Peptide deformylase, the enzyme that removes the formyl group from newly made proteins, poses a mixed chemical problem. Its site combines charged side chains, nonpolar surfaces and backbone groups, and a binder must make up for the water it displaces from each.

Target sequence: MVYPIRLYGDPVLRRKARPVEDFSGIKRLAEDMLETMFEAKGVGLAAPQIGLSQRLFVAVEYADEPEGEEERPLRELVRRVYVVANPVITYREGLVEGTEGCLSLPGLYSEEVPRAERIRVEYQDEEGRGRVLELEGYMARVFQHEIDHLDGILFFERLPKPKREAFLEANRAELVRFQKEARALLKELSQG

Starting design, an 88-residue minibinder: MFFRGLLRRNNRILKLLKAILKNPEVSEEIRAIIEEVLYVLFRDSRRTLRALKRLVRVYKEEGLDPDTYEQLKRSLRDVRDDVAADDQ

Structure prediction before any mutation:
């Protein structure tokens, strides 16, 4: 099942998501989240982005593409799938800037998003089993981005204040449009 | 979070479409189709493909810059190949 992705302006994106306690449906939900993410050409998707205020996200590690060979199907590039419930970052090292865009802000991105270069994360998988990962580089960035969604934090809020304000001003028209669309979707879902 | 390879491809398409919008000679029809493409580009690959097909057709019919027309055709092919692979 493919869910509608919630846009900037939907209050669910700003809530602190609740822990996953009942794992009986998580495998099926994660499959639907992965399908939704692949359809939107994502590398990660958090449950709040489909309207579920739960501490759950999915992410995929894709194989790197050489320059000039960027047109391969995403599904053929999948190296590893992550289903991540109740994540806690227990260690952070380094600080690097990088490019991020969000499925909830289509077409908007920043090349200057600061993240820890390395992290250690403890979490539960789709069956509730405890896992520990040490991640670095791009996947560390992806995990930090998705974990922020669980705390109601959007990527541009990680920018230093002057750059955050510049981002908001430069994208004002699009952000207003997203807010209108978010209200329209919420009205539609309440009626149907 | 978006796949970074898609960000690069779609940013190339985005840059092309914005450049076309700066040309005062483009028709309101082309402008409307471009706005639709910009809206769906990071949201829905099938709608993007359909809108790009219309854009390529109308751009050719209006007899506008042939170098830009070729770039639009390449963009269409890139999205078409992506959609075809997803259907596998």
């Amino acid at each position: 099942m493919v869910y509608p992705i919630r846009l900037y302006g939907d209050p669910v994106l700003r809530r602190k998501a609740r822990p996953v306690e009942d794992f009986s449906g998580i495998k099926r939900l994660a499959e639907d989240m992965l399908e939704t993410m692949f359809e939107a050409k994502g590398v990660g998707l958090a449950a709040p982005q489909i309207g579920l205020s739960q501490r759950l996200f999915v992410a995929v590690e894709y194989a790197d593409e050489p320059e000039g060979e960027e047109e391969r199907p995403l599904r053929e590039l999948v190296r590893r799938v992550y289903v991540v419930a109740n994540p806690v970052i227990t260690y952070r090292e380094g600080l690097v800037e990088g490019t991020e865009g969000c499925l909830s802000l289509p077409g908007l991105y920043s090349e200057e998003v600061p993240r820890a270069e390395r992290i250690r994360v403890e979490y539960q998988d789709e069956e509730g089993r405890g896992r520990v990962l040490e991640l670095e580089g791009y996947m560390a960035r992806v995990f930090q981005h998705e974990i922020d969604h669980l705390d109601g934090i959007l990527f541009f809020e990680r920018l230093p204040k002057p750059k955050r304000e510049a981002f908001l001003e430069a994208n004002r028209a699009e952000l207003v449009r997203f807010q209108k669309e978010a209200r329209a979707l919420l009205k539609e879902l309440s009626q149907g | 979070m978006f796949f970074r390879g898609l960000l690069r491809r779609n940013n190339r398409i985005l840059k092309l479409l914005k450049a076309i919008l700066k040309n005062p000679e483009v028709s309101e029809e082309i402008r409307a189709i471009i706005e639709e493409v910009l809206y769906v580009l990071f949201r829905d690959s099938r709608r993007t493909l359909r809108a790009l097909k219309r854009l390529v057709r109308v751009y050719k019919e209006e007899g506008l810059d042939p170098d830009t027309y070729e770039q639009l055709k390449r963009s269409l092919r890139d999205v078409r190949d992506d959609v075809a692979a997803d259907d596998q």

All structures and binding effects here are computational predictions, with no experimental measurement behind them. Each mutant is made from, and compared with, the best design so far, called the template. Mutations always refer to the binder.

## Mutant 1: M1→F

What happens when phenylalanine replaces the methionine that begins the binder's N-terminal loop?

Result: M1→F is slightly inferior by the score, and the template stays. Neither design can be placed reliably on the target, so contacts cannot explain the difference.

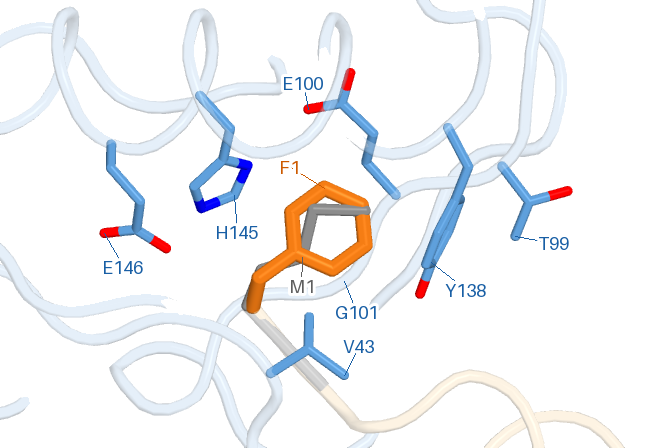
M1→F near target V43, Y138 and H145, with the old side chain gray, the new one orange and target residues blue. Here and below, any dashes link polar atoms that lie close in one sampled model; the text follows the consensus of the predictions, so the two can differ.

## Mutant 2: M1→Q

How does polar glutamine fare at the same position?

Result: With M1→Q, predicted binding is weaker, so methionine remains. The binding mode is again uncertain. One possible reading of both substitutions is that this position prefers a flexible, nonpolar side chain.

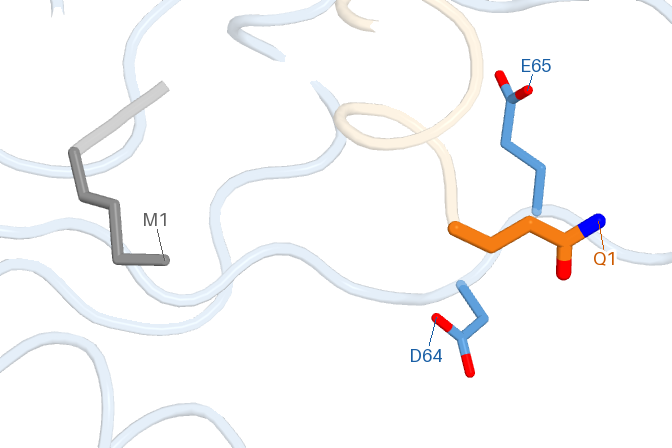
M1→Q near target D64 and E65, with the old binder laid onto the new pose.

## Mutant 3: Y39→H

What follows from exchanging a tyrosine in binder helix 2 for the smaller histidine?

Result: Y39→H is predicted to diminish binding and is dropped. Without a dependable arrangement of either complex, the cause remains open.

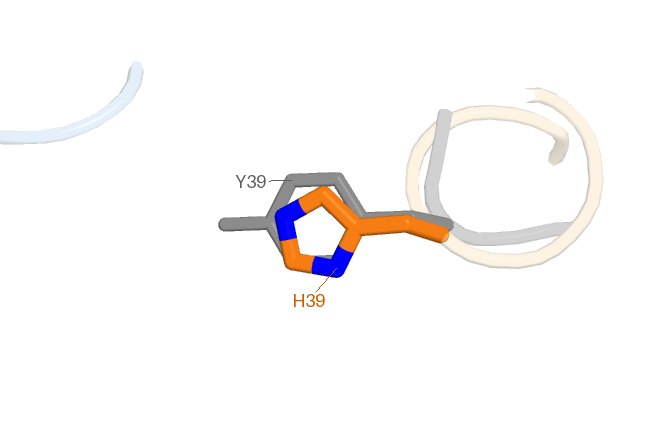
Y39→H, with the old binder laid onto the new pose and no target residue close enough to draw.

## Mutant 4: D82→Q

Does it matter if an aspartate in binder helix 4 becomes neutral glutamine?

Result: D82→Q is expected to be a stronger binder and becomes the template. The previously uncertain complex now has a credible arrangement, with binder Q82 grazing target K41, E71, R72 and P73. Removing a negative charge near target E71 may help, though such light contacts are thin evidence.

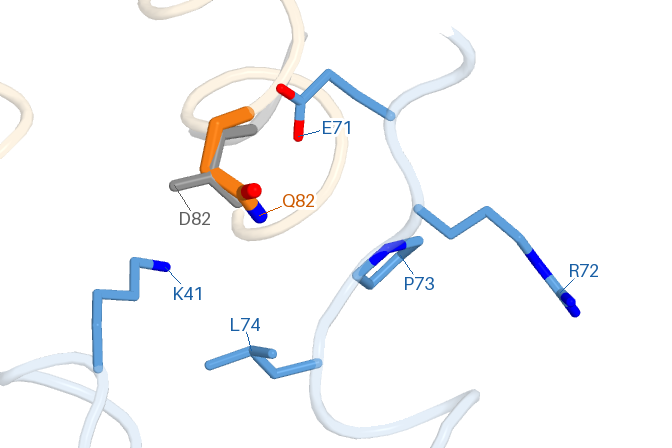
D82→Q with target K41, E71, R72, P73 and L74.

## Mutant 5: L6→F

How does an aromatic ring compare with leucine early in binder helix 1?

Result: Computed binding goes up sharply with L6→F, which is carried forward. Both side chains rest against target K41, but the flat ring may cover the hydrocarbon part of that lysine better. Binder R4 also gains a backbone hydrogen bond to target Y138.

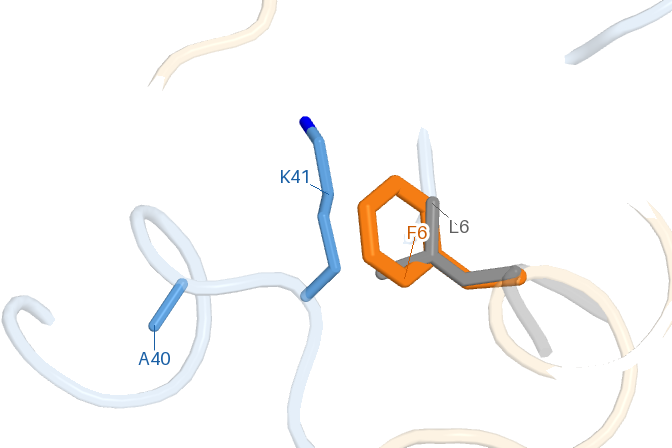
L6→F beside target A40 and K41.

## Mutant 6: R4→I

What is the effect of trading an arginine in binder helix 1 for branched, nonpolar isoleucine?

Result: Predicted binding is far weaker with R4→I, and the template is unchanged. Arginine forms a salt bridge with target D64, lies against target Y138 and makes a backbone hydrogen bond to it. Isoleucine meets only target T99, so losing the hold on Y138 may be part of the cost. Like charges also approach each other: binder R43 nears target R177, and binder D81 nears target E70.

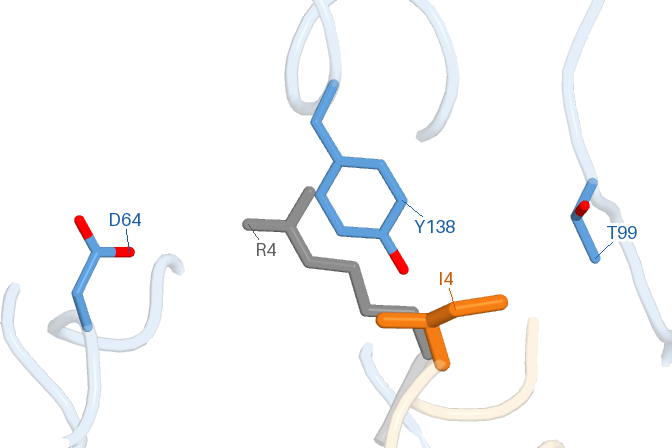
R4→I with target D64, T99 and Y138.

## Mutant 7: F6→W/N11→Y/Y39→W

What do bulkier aromatic side chains do across binder helices 1 and 2?

Result: F6→W/N11→Y/Y39→W is far inferior by the score and is set aside. Binder W6 still meets target K41, while binder Y11 keeps the contact with target Y109 and adds a hydrogen bond to the backbone of target L108. Binder W39 stays against target R177 but loses tyrosine's contact and hydrogen bond with target E181. Elsewhere, salt bridges both form and break, and no single mutation can be blamed.

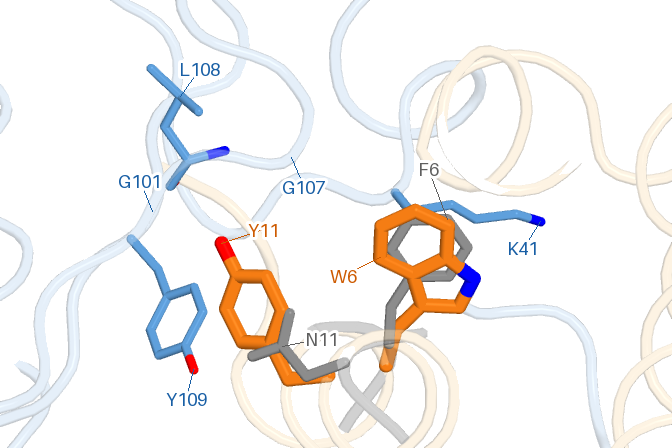
N11→Y and F6→W with target K41, G107, L108 and Y109.

## Mutant 8: Y39→N

How does a short amide serve in place of the helix 2 tyrosine?

Result: Computed binding goes down with Y39→N, so tyrosine stays. Its ring lies against target R177 and E181, and it hydrogen-bonds to the latter, whereas asparagine makes no lasting contact, probably for lack of reach. New salt bridges from binder R8 to target E65 and E69 apparently fail to compensate.

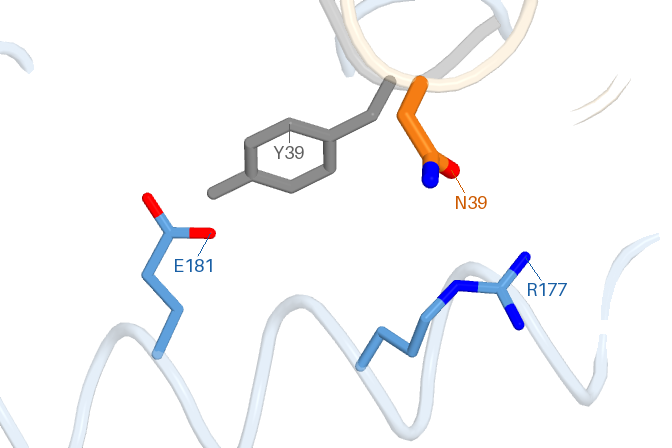
Y39→N with target R177 and E181.

## Mutant 9: F3→S/R4→P/D78→Q

What comes of placing serine and proline where the binder's first loop enters helix 1, along with glutamine in helix 4?

Result: F3→S/R4→P/D78→Q is slightly superior by the score, and all three mutations enter the template. Binder S3 retains phenylalanine's contacts with target Y62 and L74 and its backbone pairing with target K41, adding another hydrogen bond to that backbone. Binder P4 gives up arginine's salt bridge and hydrogen bond but, unlike isoleucine, stays against target Y138, which may be why it is tolerated. Binder Q78 brushes target E71, where aspartate had no steady partner. The small gain belongs to the set as a whole.

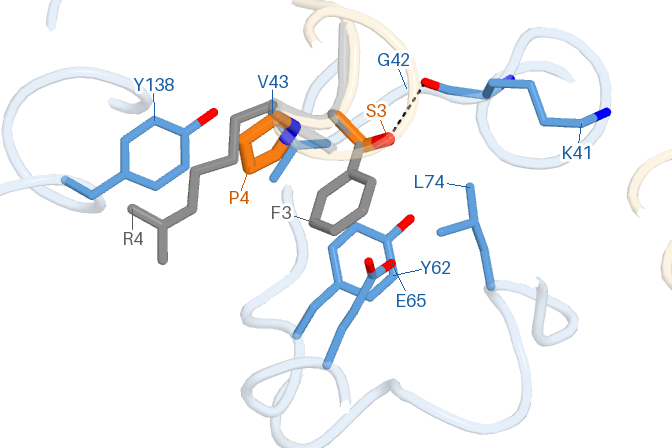
F3→S and R4→P with target K41, Y62, L74 and Y138.

## Mutant 10: S75→M

What changes when a serine in binder helix 4 becomes the longer, nonpolar methionine?

Result: S75→M leaves predicted binding about the same and is not kept. Neither side chain engages the target consistently. Binder S3 loses touch with target L74, and binder R9 with target E71, at little apparent cost.

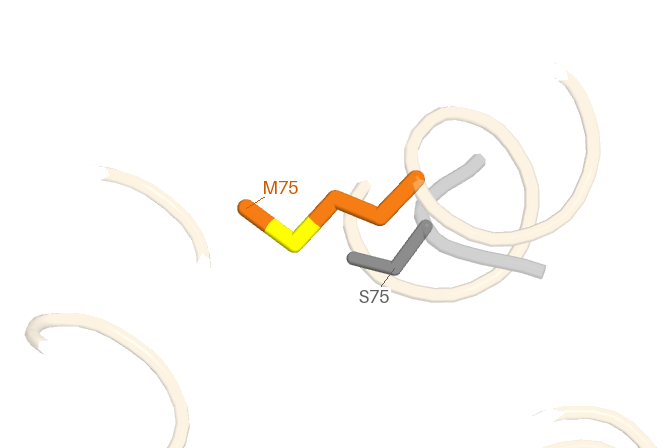
S75→M, with no target residue near enough to be drawn.

## Mutant 11: F42→K

How does lysine compare with phenylalanine in the loop after binder helix 2?

Result: F42→K is expected to be a much weaker binder and is discarded. The ring sits against target P106 and G107, and with lysine the binder can no longer be placed with confidence. A flexible, charged side chain is probably a poor cover for this uncharged patch.

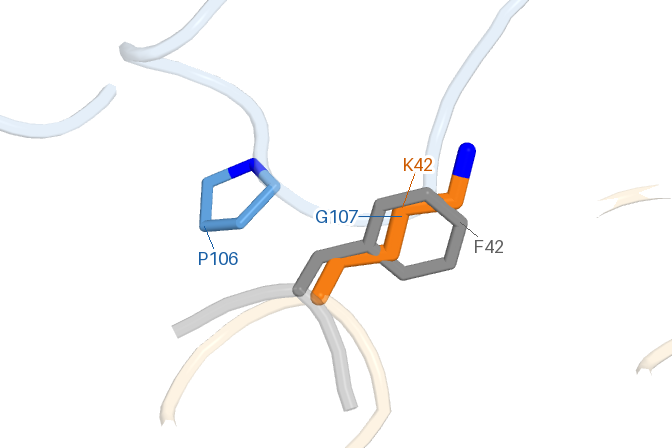
F42→K with target P106 and G107.

## Mutant 12: Q88→Y

What does tyrosine do at the binder's C-terminus?

Result: Computed binding is essentially unchanged by Q88→Y, so the template keeps glutamine. Glutamine skims target P73 and E76, while tyrosine settles against that proline. Other contacts come and go, including a new hydrogen bond from binder K15 to target Y109, with no clear net benefit.

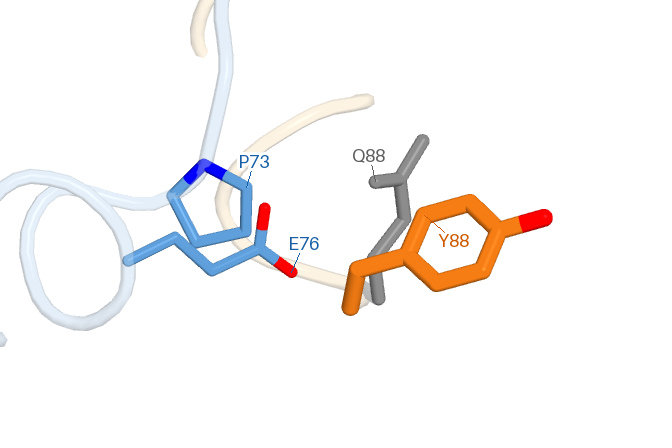
Q88→Y with target P73 and E76.

## Mutant 13: F2→S/S45→Q/Q82→N

How does the binder respond to serine in its first loop, glutamine in helix 3 and asparagine in helix 4?

Result: F2→S/S45→Q/Q82→N is predicted to diminish binding greatly and is not adopted. Binder S2 preserves the backbone pairing with target G101 but loses the ring's contacts with target C102, L103 and P106. Binder position 45 still only grazes target K41, and position 82 trades packing against that lysine for a backbone hydrogen bond. The missing ring is a plausible cause, although it is not tested alone.

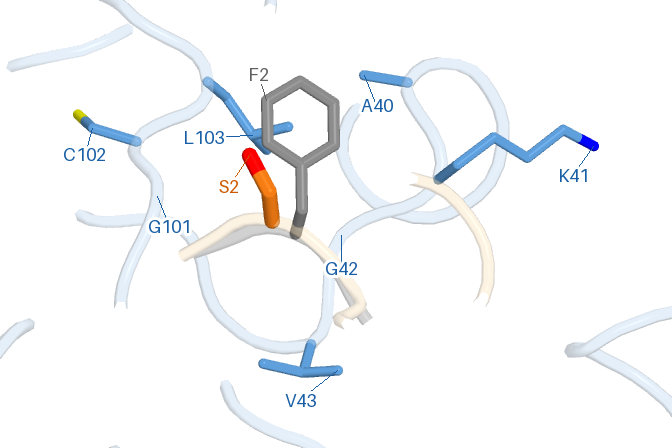
F2→S with target residues including G101, C102 and L103.

## Mutant 14: N11→I

What happens when isoleucine replaces a polar asparagine in binder helix 1?

Result: N11→I is predicted to boost binding greatly and joins the template. Both residues lie against target Y109, but a hydrocarbon side chain probably suits the ring better and avoids burying an amide. Binder L7 gains contacts with target T99 and E100, and binder K15 forms a salt bridge with target E111, while the one between binder R9 and target E71 is lost.

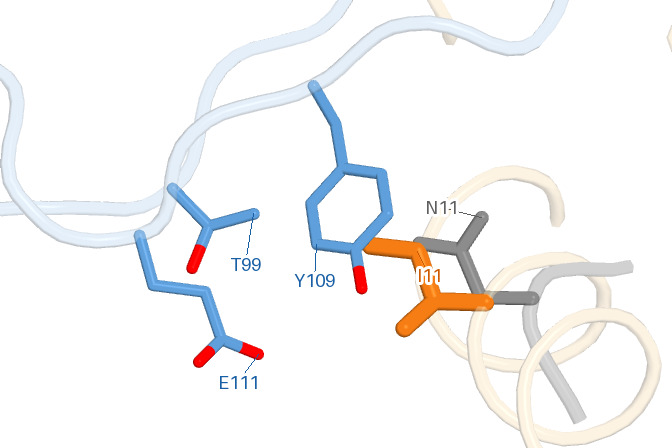
N11→I with target T99, Y109 and E111.

## The overall best

Mutant 14 is the best design, far superior to the start by the score and with a confidently predicted interface. It carries F3→S/R4→P/L6→F/N11→I/D78→Q/D82→Q.

Final sequence: MFSPGFLRRNIRILKLLKAILKNPEVSEEIRAIIEEVLYVLFRDSRRTLRALKRLVRVYKEEGLDPDTYEQLKRSLRQVRDQVAADDQ

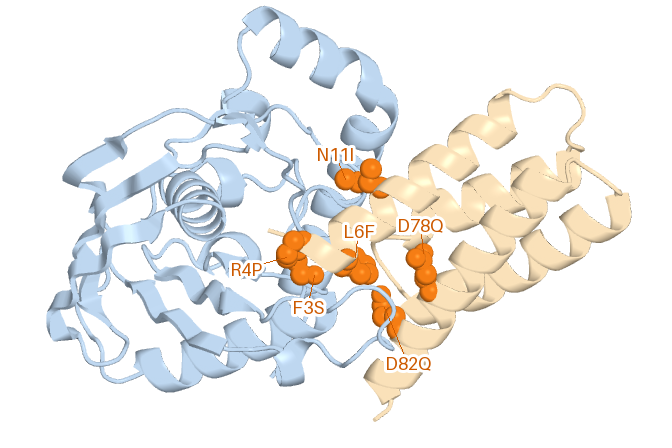
The final complex, with the target pale blue, the binder pale orange and side chains that differ from the start as orange spheres.

## What this target wants

The predictions favor an N-terminal loop that pairs with the target's backbone: binder M1 with target V43 and G44, binder F2 with target G101, and binder S3 with target K41. Methionine is preferred at position 1, where it nestles among target V43, Y138, V142 and H145. The ring of binder F2 covers target C102, L103 and P106, and position 4 appears to need contact with target Y138.

Beyond that loop, they favor fitted nonpolar surfaces: binder F6 on target K41, binder I11 on target Y109, and binder F42 on target P106 and G107. Binder Y39 supplies both a ring for target R177 and a hydrogen bond for target E181. At binder position 82, near target E71, neutral glutamine is preferred to aspartate.

The predictions argue against lysine at binder position 42, smaller side chains at 39 and isoleucine at 4. Enlarging 6, 11 and 39 together also fares poorly, as does the combination that removes the ring at 2. Extra bulk at the peripheral positions 75 and 88 brings no computed benefit.